The surface this binder covers belongs to an autophagy-related protein from the plant group Petrosaviidae. It runs along an exposed strand, with hydrophobic side chains and helices on either side and lysines and arginines around the rim.

Target sequence: MSRRQSSYKQQHDFEKRKAESQRIKEKYPGRVPVIVEKAERSDVPNIDKKKYLVPGEITLGQFVYVIRKRINLSAEKAIFMFVDNVLPSTGAMMSQLYDDKKDEDGFLYFLYSGENTFGSQNMQ

The starting design is a 66-residue minibinder that lays a long loop and its third helix across this surface.

Starting sequence: MSDDIEKARRIFEERGMSEEAIQEGVELVRGAPLESDIPPEDREWVGLSAEELAEAFVEDYRRRRQ

Folding the sequences together gives this model.
């Protein structure tokens, strides 16, 4: 129950999210508007800032490295970044991920976790 | 900004990258829109610094070679 108020989609209605993404995309055409949040119950550190304006020509792997540093994750700890419960290739360009996976509101949403499995455990 | 390129090149040199890798990394930093281009009214949006992108390039470059 208390977790309902923590996500960006829970804090901002759809029309406001869509208007902001449209404004940002028009103003910054070479960049991708990204929302980064921690997966619930993951033991990795919280991120301070959720809203990122990311150059479209960098790879996911390069962006993941930046996120690792911003959450001060220990070098021996793993981090996995998911879009729609899928772990994308770290070689993918951020612009391509955006075009393929952006939400209806115009933002690209990542959840990060210390585990490489996301979603239901009932599929074994 | 030429200051961003200078910072990035220093990082690449400190990390012992080949001149070919340095050239590739410098081109990425030169072409990428970075946090320095985000005006104050939009600073709620986090941009990437030249230093962050340079370090990410080094790590990603090495990982891809494995």
């Amino acid at each position: 129950m208390s977790r309902r108020q923590s996500s960006y989609k829970q804090q901002h209605d759809f029309e406001k999210r869509k208007a902001e993404s449209q404004r940002i995309k028009e103003k910054y055409p070479g960049r991708v508007p990204v929302i980064v949040e921690k997966a619930e119950r993951s033991d990795v550190p919280n991120i301070d800032k959720k809203k990122y304006l990311v150059p479209g020509e960098i790879t996911l792997g390069q962006f993941v490295y930046v996120i690792r540093k911003r959450i001060n994750l220990s070098a021996e700890k793993a981090i996995f970044m998911f879009v729609d419960n899928v772990l994308p290739s770290t070689g993918a360009m951020m612009s391509q991920l955006y075009d393929d996976k952006k939400d209806e509101d115009g933002f690209l949403y990542f959840l990060y976790s210390g585990e490489n499995t996301f979603g239901s455990q009932n599929m074994q | 900004m030429s200051d961003d390129i200078e910072k990035a090149r220093r990082i690449f040199e400190e990390r012992g990258m080949s001149e070919e890798a340095i050239q590739e990394g410098v081109e990425l930093v030169r072409g990428a829109p970075l946090e320095s281009d985000i005006p104050p009214e939009d600073r709620e949006w986090v941009g990437l610094s030249a230093e962050e992108l340079a370090e990410a390039f080094v790590e990603d470059y090495r990982r891809r070679r494995q």

All structures and outcomes here are computed predictions about the interface, and none has been checked by experiment. Each variant is made from the parent sequence, meaning the best design so far, and edited residues always belong to the binder.

## Variant 1: position 59

The edit is aspartate in place of Glu59, a third-helix residue resting against target Tyr65. Following this edit, the complex shows improved predicted binding, and Asp59 enters the parent sequence. The shorter side chain keeps its charge and still meets Tyr65, while binder Asp37 loses a salt bridge to target Arg31. These contacts do not explain the gain.

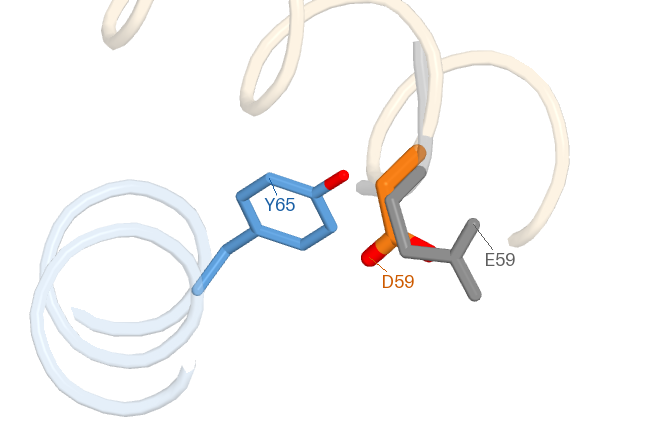
Aspartate (orange) in place of Glu59 (gray), with target Tyr65 (blue). The close-ups each come from a single predicted structure, whose polar contacts are dashed; the text follows the consensus of the predictions, so the two can differ.

## Variant 2: position 46

Serine goes in place of loop residue Val46, which touches target Lys49 and Tyr52 and forms backbone hydrogen bonds with target Lys51 and Leu53. The predicted effect on binding is neutral, and the parent sequence stands. Ser46 gives up Lys49 but keeps the rest, and binder Asp60 gains a hydrogen bond to target Thr59. This position probably works mainly through its backbone, which either residue can supply.

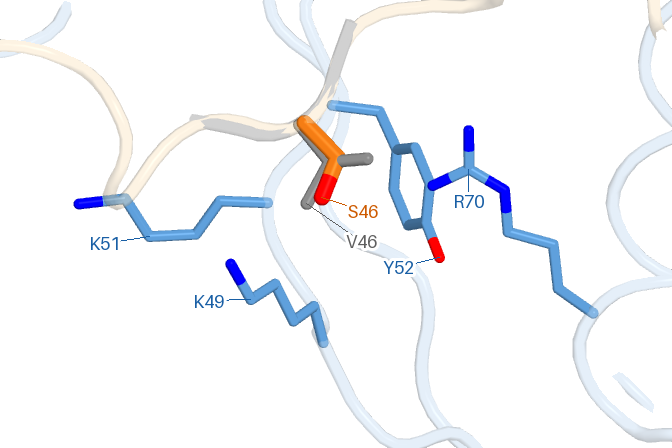
Serine in place of Val46, with target Lys49, Lys51, Tyr52 and Arg70.

## Variant 3: positions 27 and 45

This variant has arginine in place of Glu27 and phenylalanine in place of Trp45. Glu27, in the second helix, has no lasting partner on the target. Trp45, in the loop, sits among target Ile24, Pro33, Lys51, Tyr52, Leu53 and Phe107 and hydrogen-bonds to target Glu20.

According to the prediction, the pair makes the binder no better or worse at holding the target, and it is not kept. Arg27 also stays unengaged. Phe45 loses the hydrogen bond, Pro33 and Tyr52, while binder Glu44 gains a salt bridge to target Arg23. The smaller ring may fill enough of the pocket to serve.

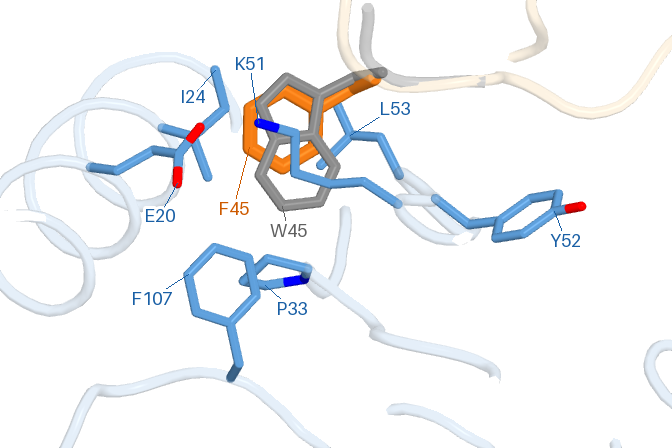
Phenylalanine in place of Trp45, with target residues including Glu20, Ile24 and Phe107.

## Variant 4: positions 32 and 56

The edits are lysine in place of Ala32 and valine in place of Ala56. In the loop, Ala32 touches target Pro55 and makes a backbone hydrogen bond to target Glu57; in the third helix, Ala56 faces target Gln62 and Tyr65. When both are introduced into the parent sequence, predicted binding is weakened, so both are dropped. Lys32 trades the old contacts for a salt bridge with Glu57, and Val56 keeps the same neighbours. Added bulk at either site could be responsible.

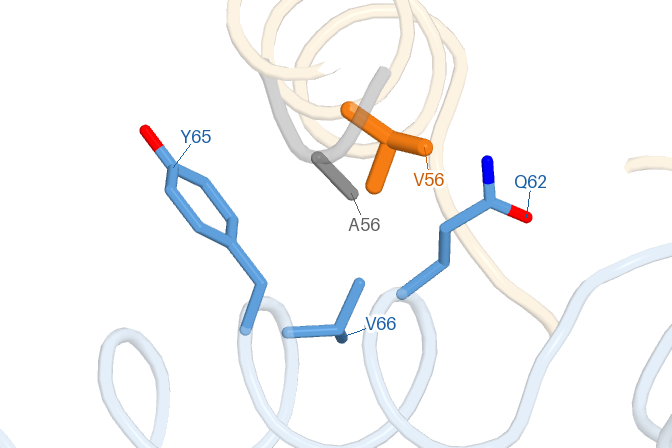
Valine in place of Ala56, with target Gln62, Tyr65 and Val66.

## Variant 5: position 48

Valine stands in place of Leu48, a loop residue lying against target Val66. Predicted affinity is maintained, and the parent sequence keeps leucine. Val48 touches target Pro55 instead, and binder Glu35 gains a salt bridge to target Arg70. One hydrophobic contact seems to substitute for another.

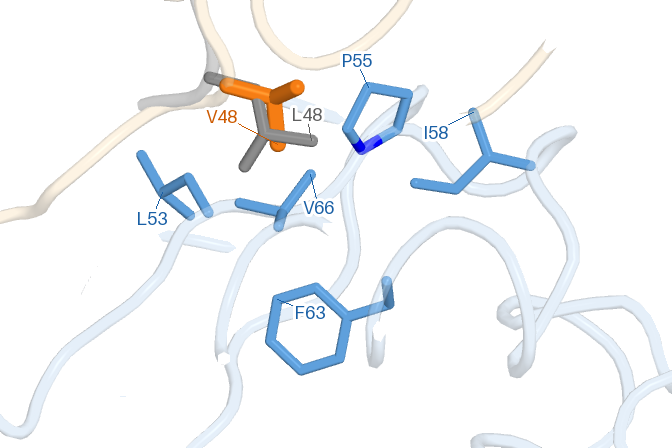
Valine in place of Leu48, with target residues including Pro55, Phe63 and Val66.

## Variant 6: position 28

The edit is phenylalanine in place of Leu28, which only grazes target Glu57, Ile58 and Gln62 from the second helix. Following this edit, the modelled complex shows improved binding, and Phe28 is carried forward. The ring settles against Ile58 and Gln62, probably because it spans a gap that leucine leaves open. Elsewhere, binder Leu48 reaches target Phe63, and binder Glu35 pairs with target Arg70.

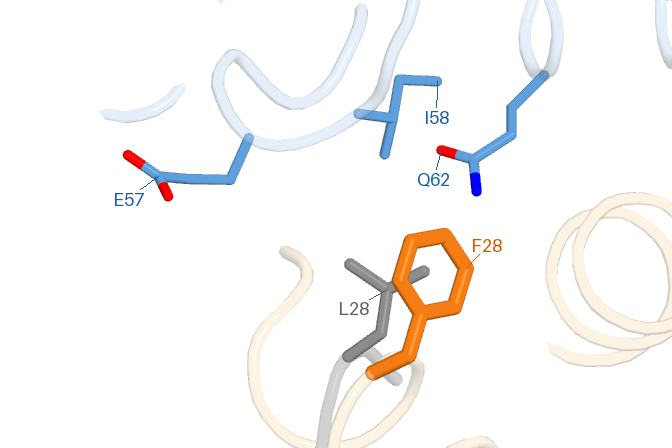
Phenylalanine in place of Leu28, with target Glu57, Ile58 and Gln62.

## Variant 7: position 35

Methionine goes in place of Glu35, the loop residue now salt-bridged to target Arg70. The predicted effect on binding is negative, so glutamate stays. Met35 merely brushes target Arg31. Methionine is similar in length but uncharged, which points to the lost salt bridge as the likely cost.

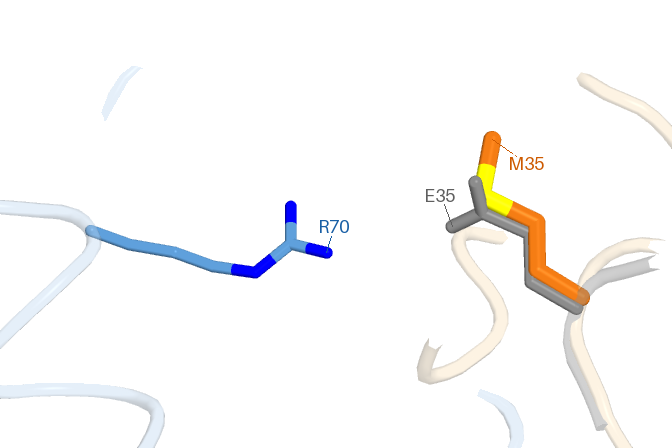
Methionine in place of Glu35, with target Arg70.

## Variant 8: positions 35 and 37

Here the loop has serine in place of Glu35, the partner of target Arg70, and leucine in place of Asp37, which hardly reaches target Arg31. According to the prediction, these edits make the binder worse at holding the target, and neither is kept. Ser35 finds no stable partner, Leu37 only skims target Tyr28 and Arg31, and binder Leu34 loses its backbone hydrogen bond to Arg31. Removing acidic groups near arginines plausibly hurts, though the two edits cannot be separated.

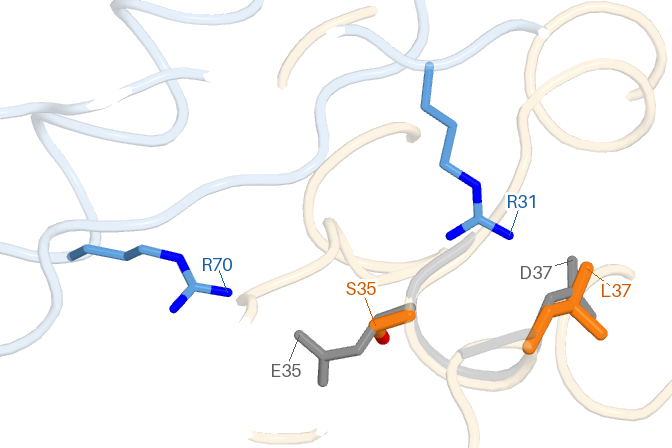
Serine in place of Glu35 and leucine in place of Asp37, with target Arg31 and Arg70.

## Variant 9: positions 52 and 59

The third helix receives asparagine in place of Glu52 and tyrosine in place of Asp59. Glu52 touches target Val66 and salt-bridges target Arg70, while Asp59 meets target Tyr65. With both edits in the parent sequence, computed binding is weakened, and the variant is set aside. The new residues still touch Val66 and Tyr65, but Arg70 loses its bonds to binder Glu35, Gly47 and position 52, gaining only a contact with binder Val46. Breaking this polar network is a likely cause, although Tyr59 may contribute.

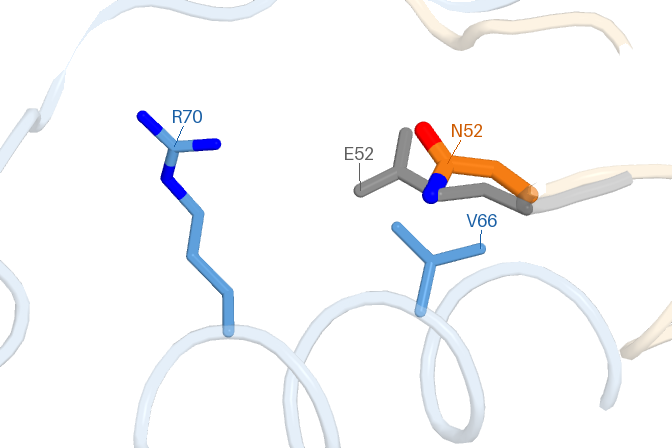
Asparagine in place of Glu52, with target Val66 and Arg70.

## Variant 10: positions 38 and 48

The loop takes glutamate in place of Ile38, which lies against target Arg31 and Leu53, and isoleucine in place of Leu48, which meets target Phe63 and Val66. Predicted affinity is greatly worsened, and both edits are discarded. Ile48 keeps those partners and adds target Val54 and Pro55, but Glu38 holds nothing steadily. Target Tyr28 loses its contact with binder Pro39 and its hydrogen bond to binder Asp42, and binder Glu35 parts from target Arg70. A charge at hydrophobic position 38 may unsettle the loop, but this variant does not isolate it.

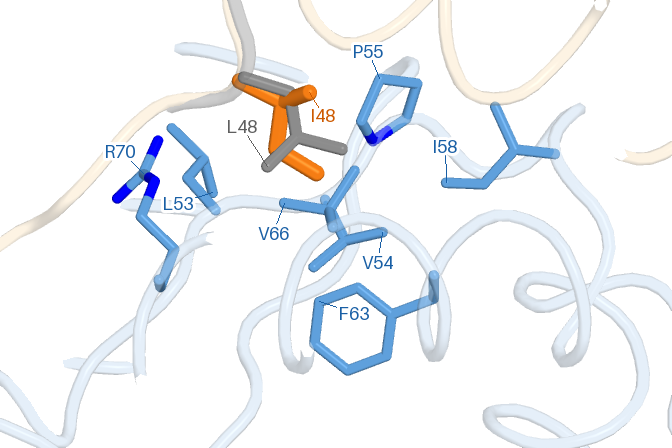
Isoleucine in place of Leu48, with target residues including Val54, Pro55, Phe63 and Val66.

## Variant 11: positions 46 and 60

Serine goes in place of both Val46, which pairs with the target strand and touches its Tyr52 and nearby Lys49, and Asp60, which meets target Gln62 from the third helix. Following these edits, the complex shows improved predicted binding, and both join the parent sequence. Ser46 keeps the backbone pairing and Tyr52, while Ser60 adds a hydrogen bond to Gln62. Since Ser46 alone is neutral in an earlier parent sequence, Ser60 is the likelier source of the gain, though it is not tested alone.

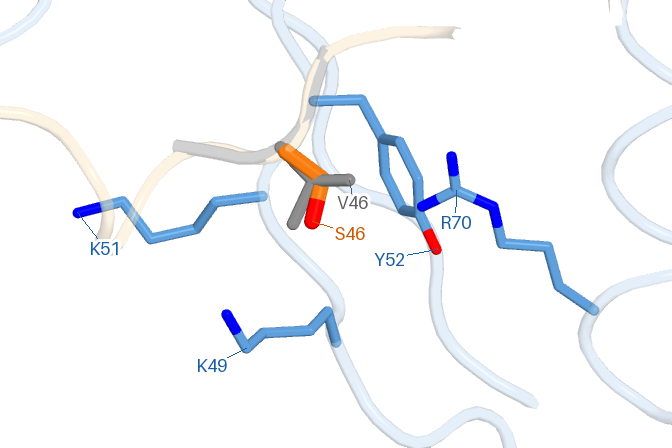
Serine in place of Val46, with target Lys49, Lys51, Tyr52 and Arg70.

## Variant 12: position 45

The single edit is phenylalanine in place of Trp45, which occupies the pocket by target Ile24 and Phe107 and hydrogen-bonds to target Glu20. The computed effect on binding is neutral, and tryptophan remains. Phe45 lacks the hydrogen bond and misses target Pro33 but touches the rest of the pocket, while binder Ser46 picks up target Lys49 and Arg70. Aromatic packing appears to matter more than the bond to Glu20.

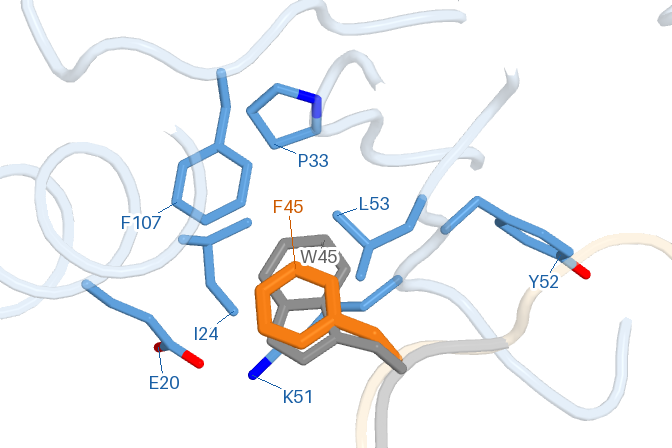
Phenylalanine in place of Trp45, with target residues including Glu20, Pro33 and Phe107.

## Variant 13: positions 48 and 56

This variant has phenylalanine in place of Leu48, which contacts target Pro55, Phe63 and Val66, and histidine in place of Ala56, beside target Gln62 and Tyr65. According to the prediction, the binder becomes far worse at holding the target, and the pair is dropped. Phe48 exchanges Pro55 for target Ile58, and His56 adds a hydrogen bond to the Gln62 backbone. However, binder Phe28, Ala32 and Leu34 lose their respective contacts with target Gln62, Pro55 and Arg31. One or both larger side chains may push neighbouring segments away.

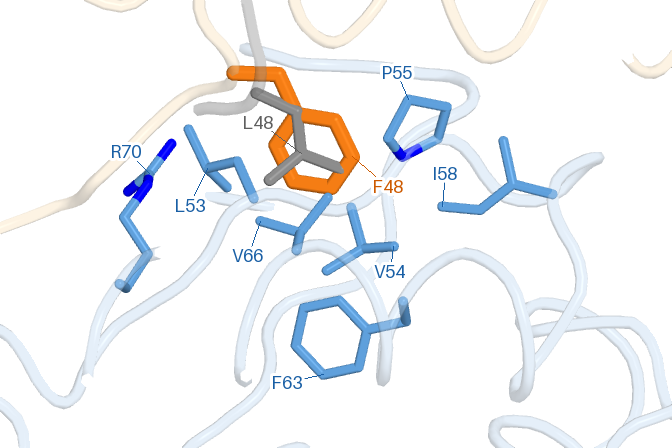
Phenylalanine in place of Leu48, with target residues including Pro55, Ile58, Phe63 and Val66.

## Variant 14: position 38

Asparagine goes in place of Ile38, which rests on target Leu53. When this edit is introduced, predicted binding is sharply weakened, so isoleucine stays. Asn38 hydrogen-bonds to target Arg31 but leaves Leu53; binder Leu34 loses its bond to Arg31, and binder Pro39 comes off target Tyr28. Together with variant 10, this suggests that a hydrophobic side chain here seats the surrounding loop.

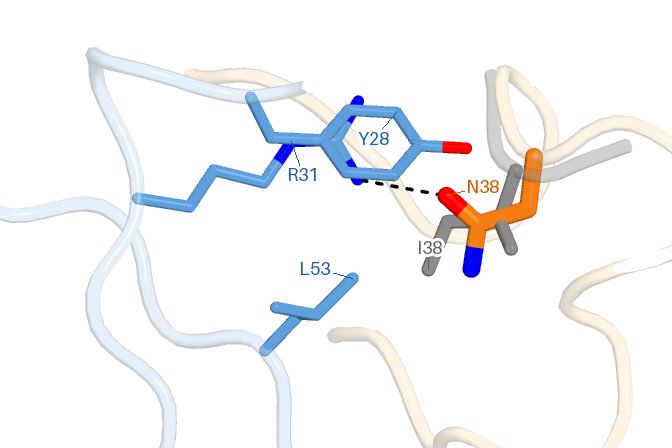
Asparagine in place of Ile38, with target Tyr28, Arg31 and Leu53.

## Variant 15: positions 28 and 44

The edits are asparagine in place of Phe28, which covers target Ile58 and Gln62, and aspartate in place of Glu44, a loop residue salt-bridged to target Lys51 and close to the like charge of target Glu20. Expected affinity is much worsened, and neither is retained. Asp44 preserves both charge relationships, whereas Asn28 scarcely reaches Gln62, and binder Ser60 loses hold of that residue. Loss of the ring is the likelier cause, though a share for Asp44 cannot be excluded.

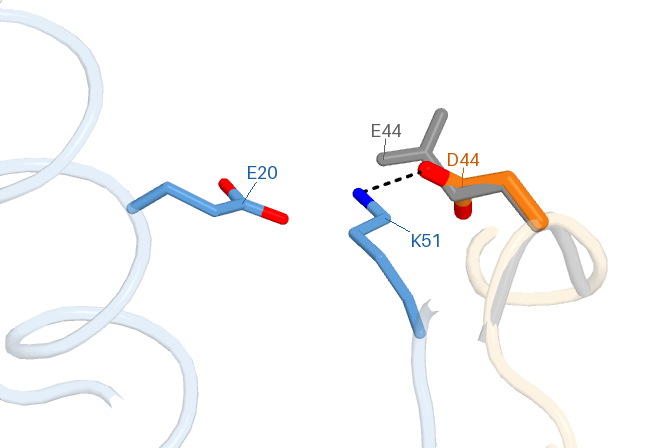
Aspartate in place of Glu44, with target Glu20 and Lys51.

## Variant 16: position 41

Lysine stands in place of Glu41, a loop residue salt-bridged to target Lys27. Following this charge reversal, the complex shows essentially unchanged predicted binding, and the parent sequence stands. Lys41 now puts a positive charge near Lys27. Perhaps water screens these flexible side chains, so that neither attraction nor repulsion counts for much.

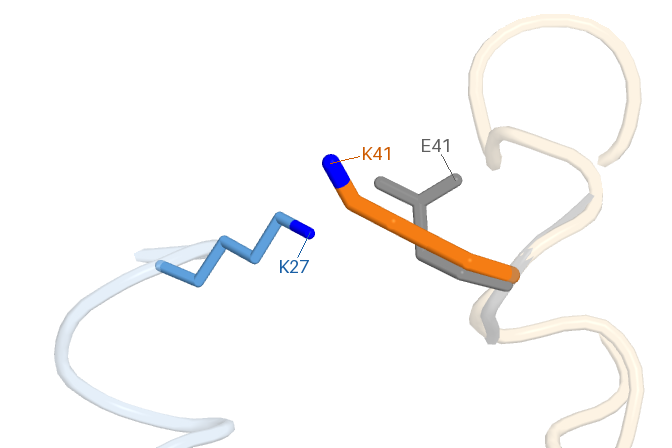
Lysine in place of Glu41, with target Lys27.

## Variant 17: positions 32 and 45

This variant has glutamine in place of Ala32, which touches target Pro55, and phenylalanine in place of Trp45, the pocket residue bonded to target Glu20. Their predicted effect on binding is neutral, and neither is carried forward. Gln32 makes only glancing contact with target Pro55, Glu57 and Ile58. Phe45 again occupies the pocket without the hydrogen bond, and binder Ser46 bonds to target Arg70. Since Phe45 alone is neutral, glutamine also seems tolerated.

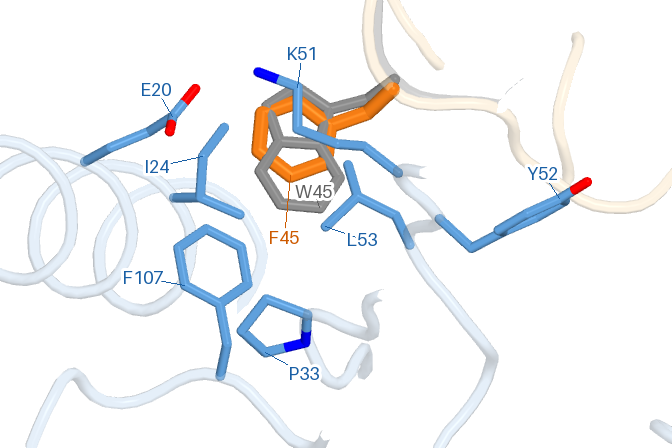
Phenylalanine in place of Trp45, with target residues including Ile24, Leu53 and Phe107.

## The resulting design

The best design is variant 11, which is predicted to bind far better than the start. It carries phenylalanine in place of Leu28, serine in place of Val46, aspartate in place of Glu59 and serine in place of Asp60.

Final sequence: MSDDIEKARRIFEERGMSEEAIQEGVEFVRGAPLESDIPPEDREWSGLSAEELAEAFVDSYRRRRQ

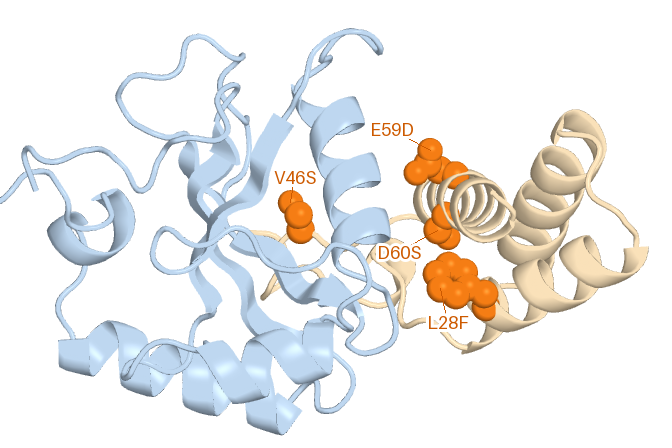
The final complex, with the target in pale blue, the binder in pale orange and the side chains that differ from the start as orange spheres.

## What this target wants

The predictions favor hydrophobic side chains sized to their sites. On the binder, these are Ile38 against target Leu53, Phe28 over target Ile58 and Gln62, and tryptophan or phenylalanine at position 45, in the pocket by target Ile24 and Phe107. Leucine or valine suits position 48, while position 46 pairs with the target strand through its backbone and accepts valine or serine.

Among polar residues, the predictions favor binder Glu35, and probably Glu52, facing target Arg70. They also favor the short Asp59 by target Tyr65 and, less certainly, Ser60 by target Gln62. The charge at binder position 41 seems to matter little.

The predictions argue against a polar residue at binder position 38 and against removing the acids around target Arg70. On the evidence of paired edits, they also disfavor a small polar residue at position 28 and added bulk around positions 48 and 56, where new local contacts can come at the price of those nearby.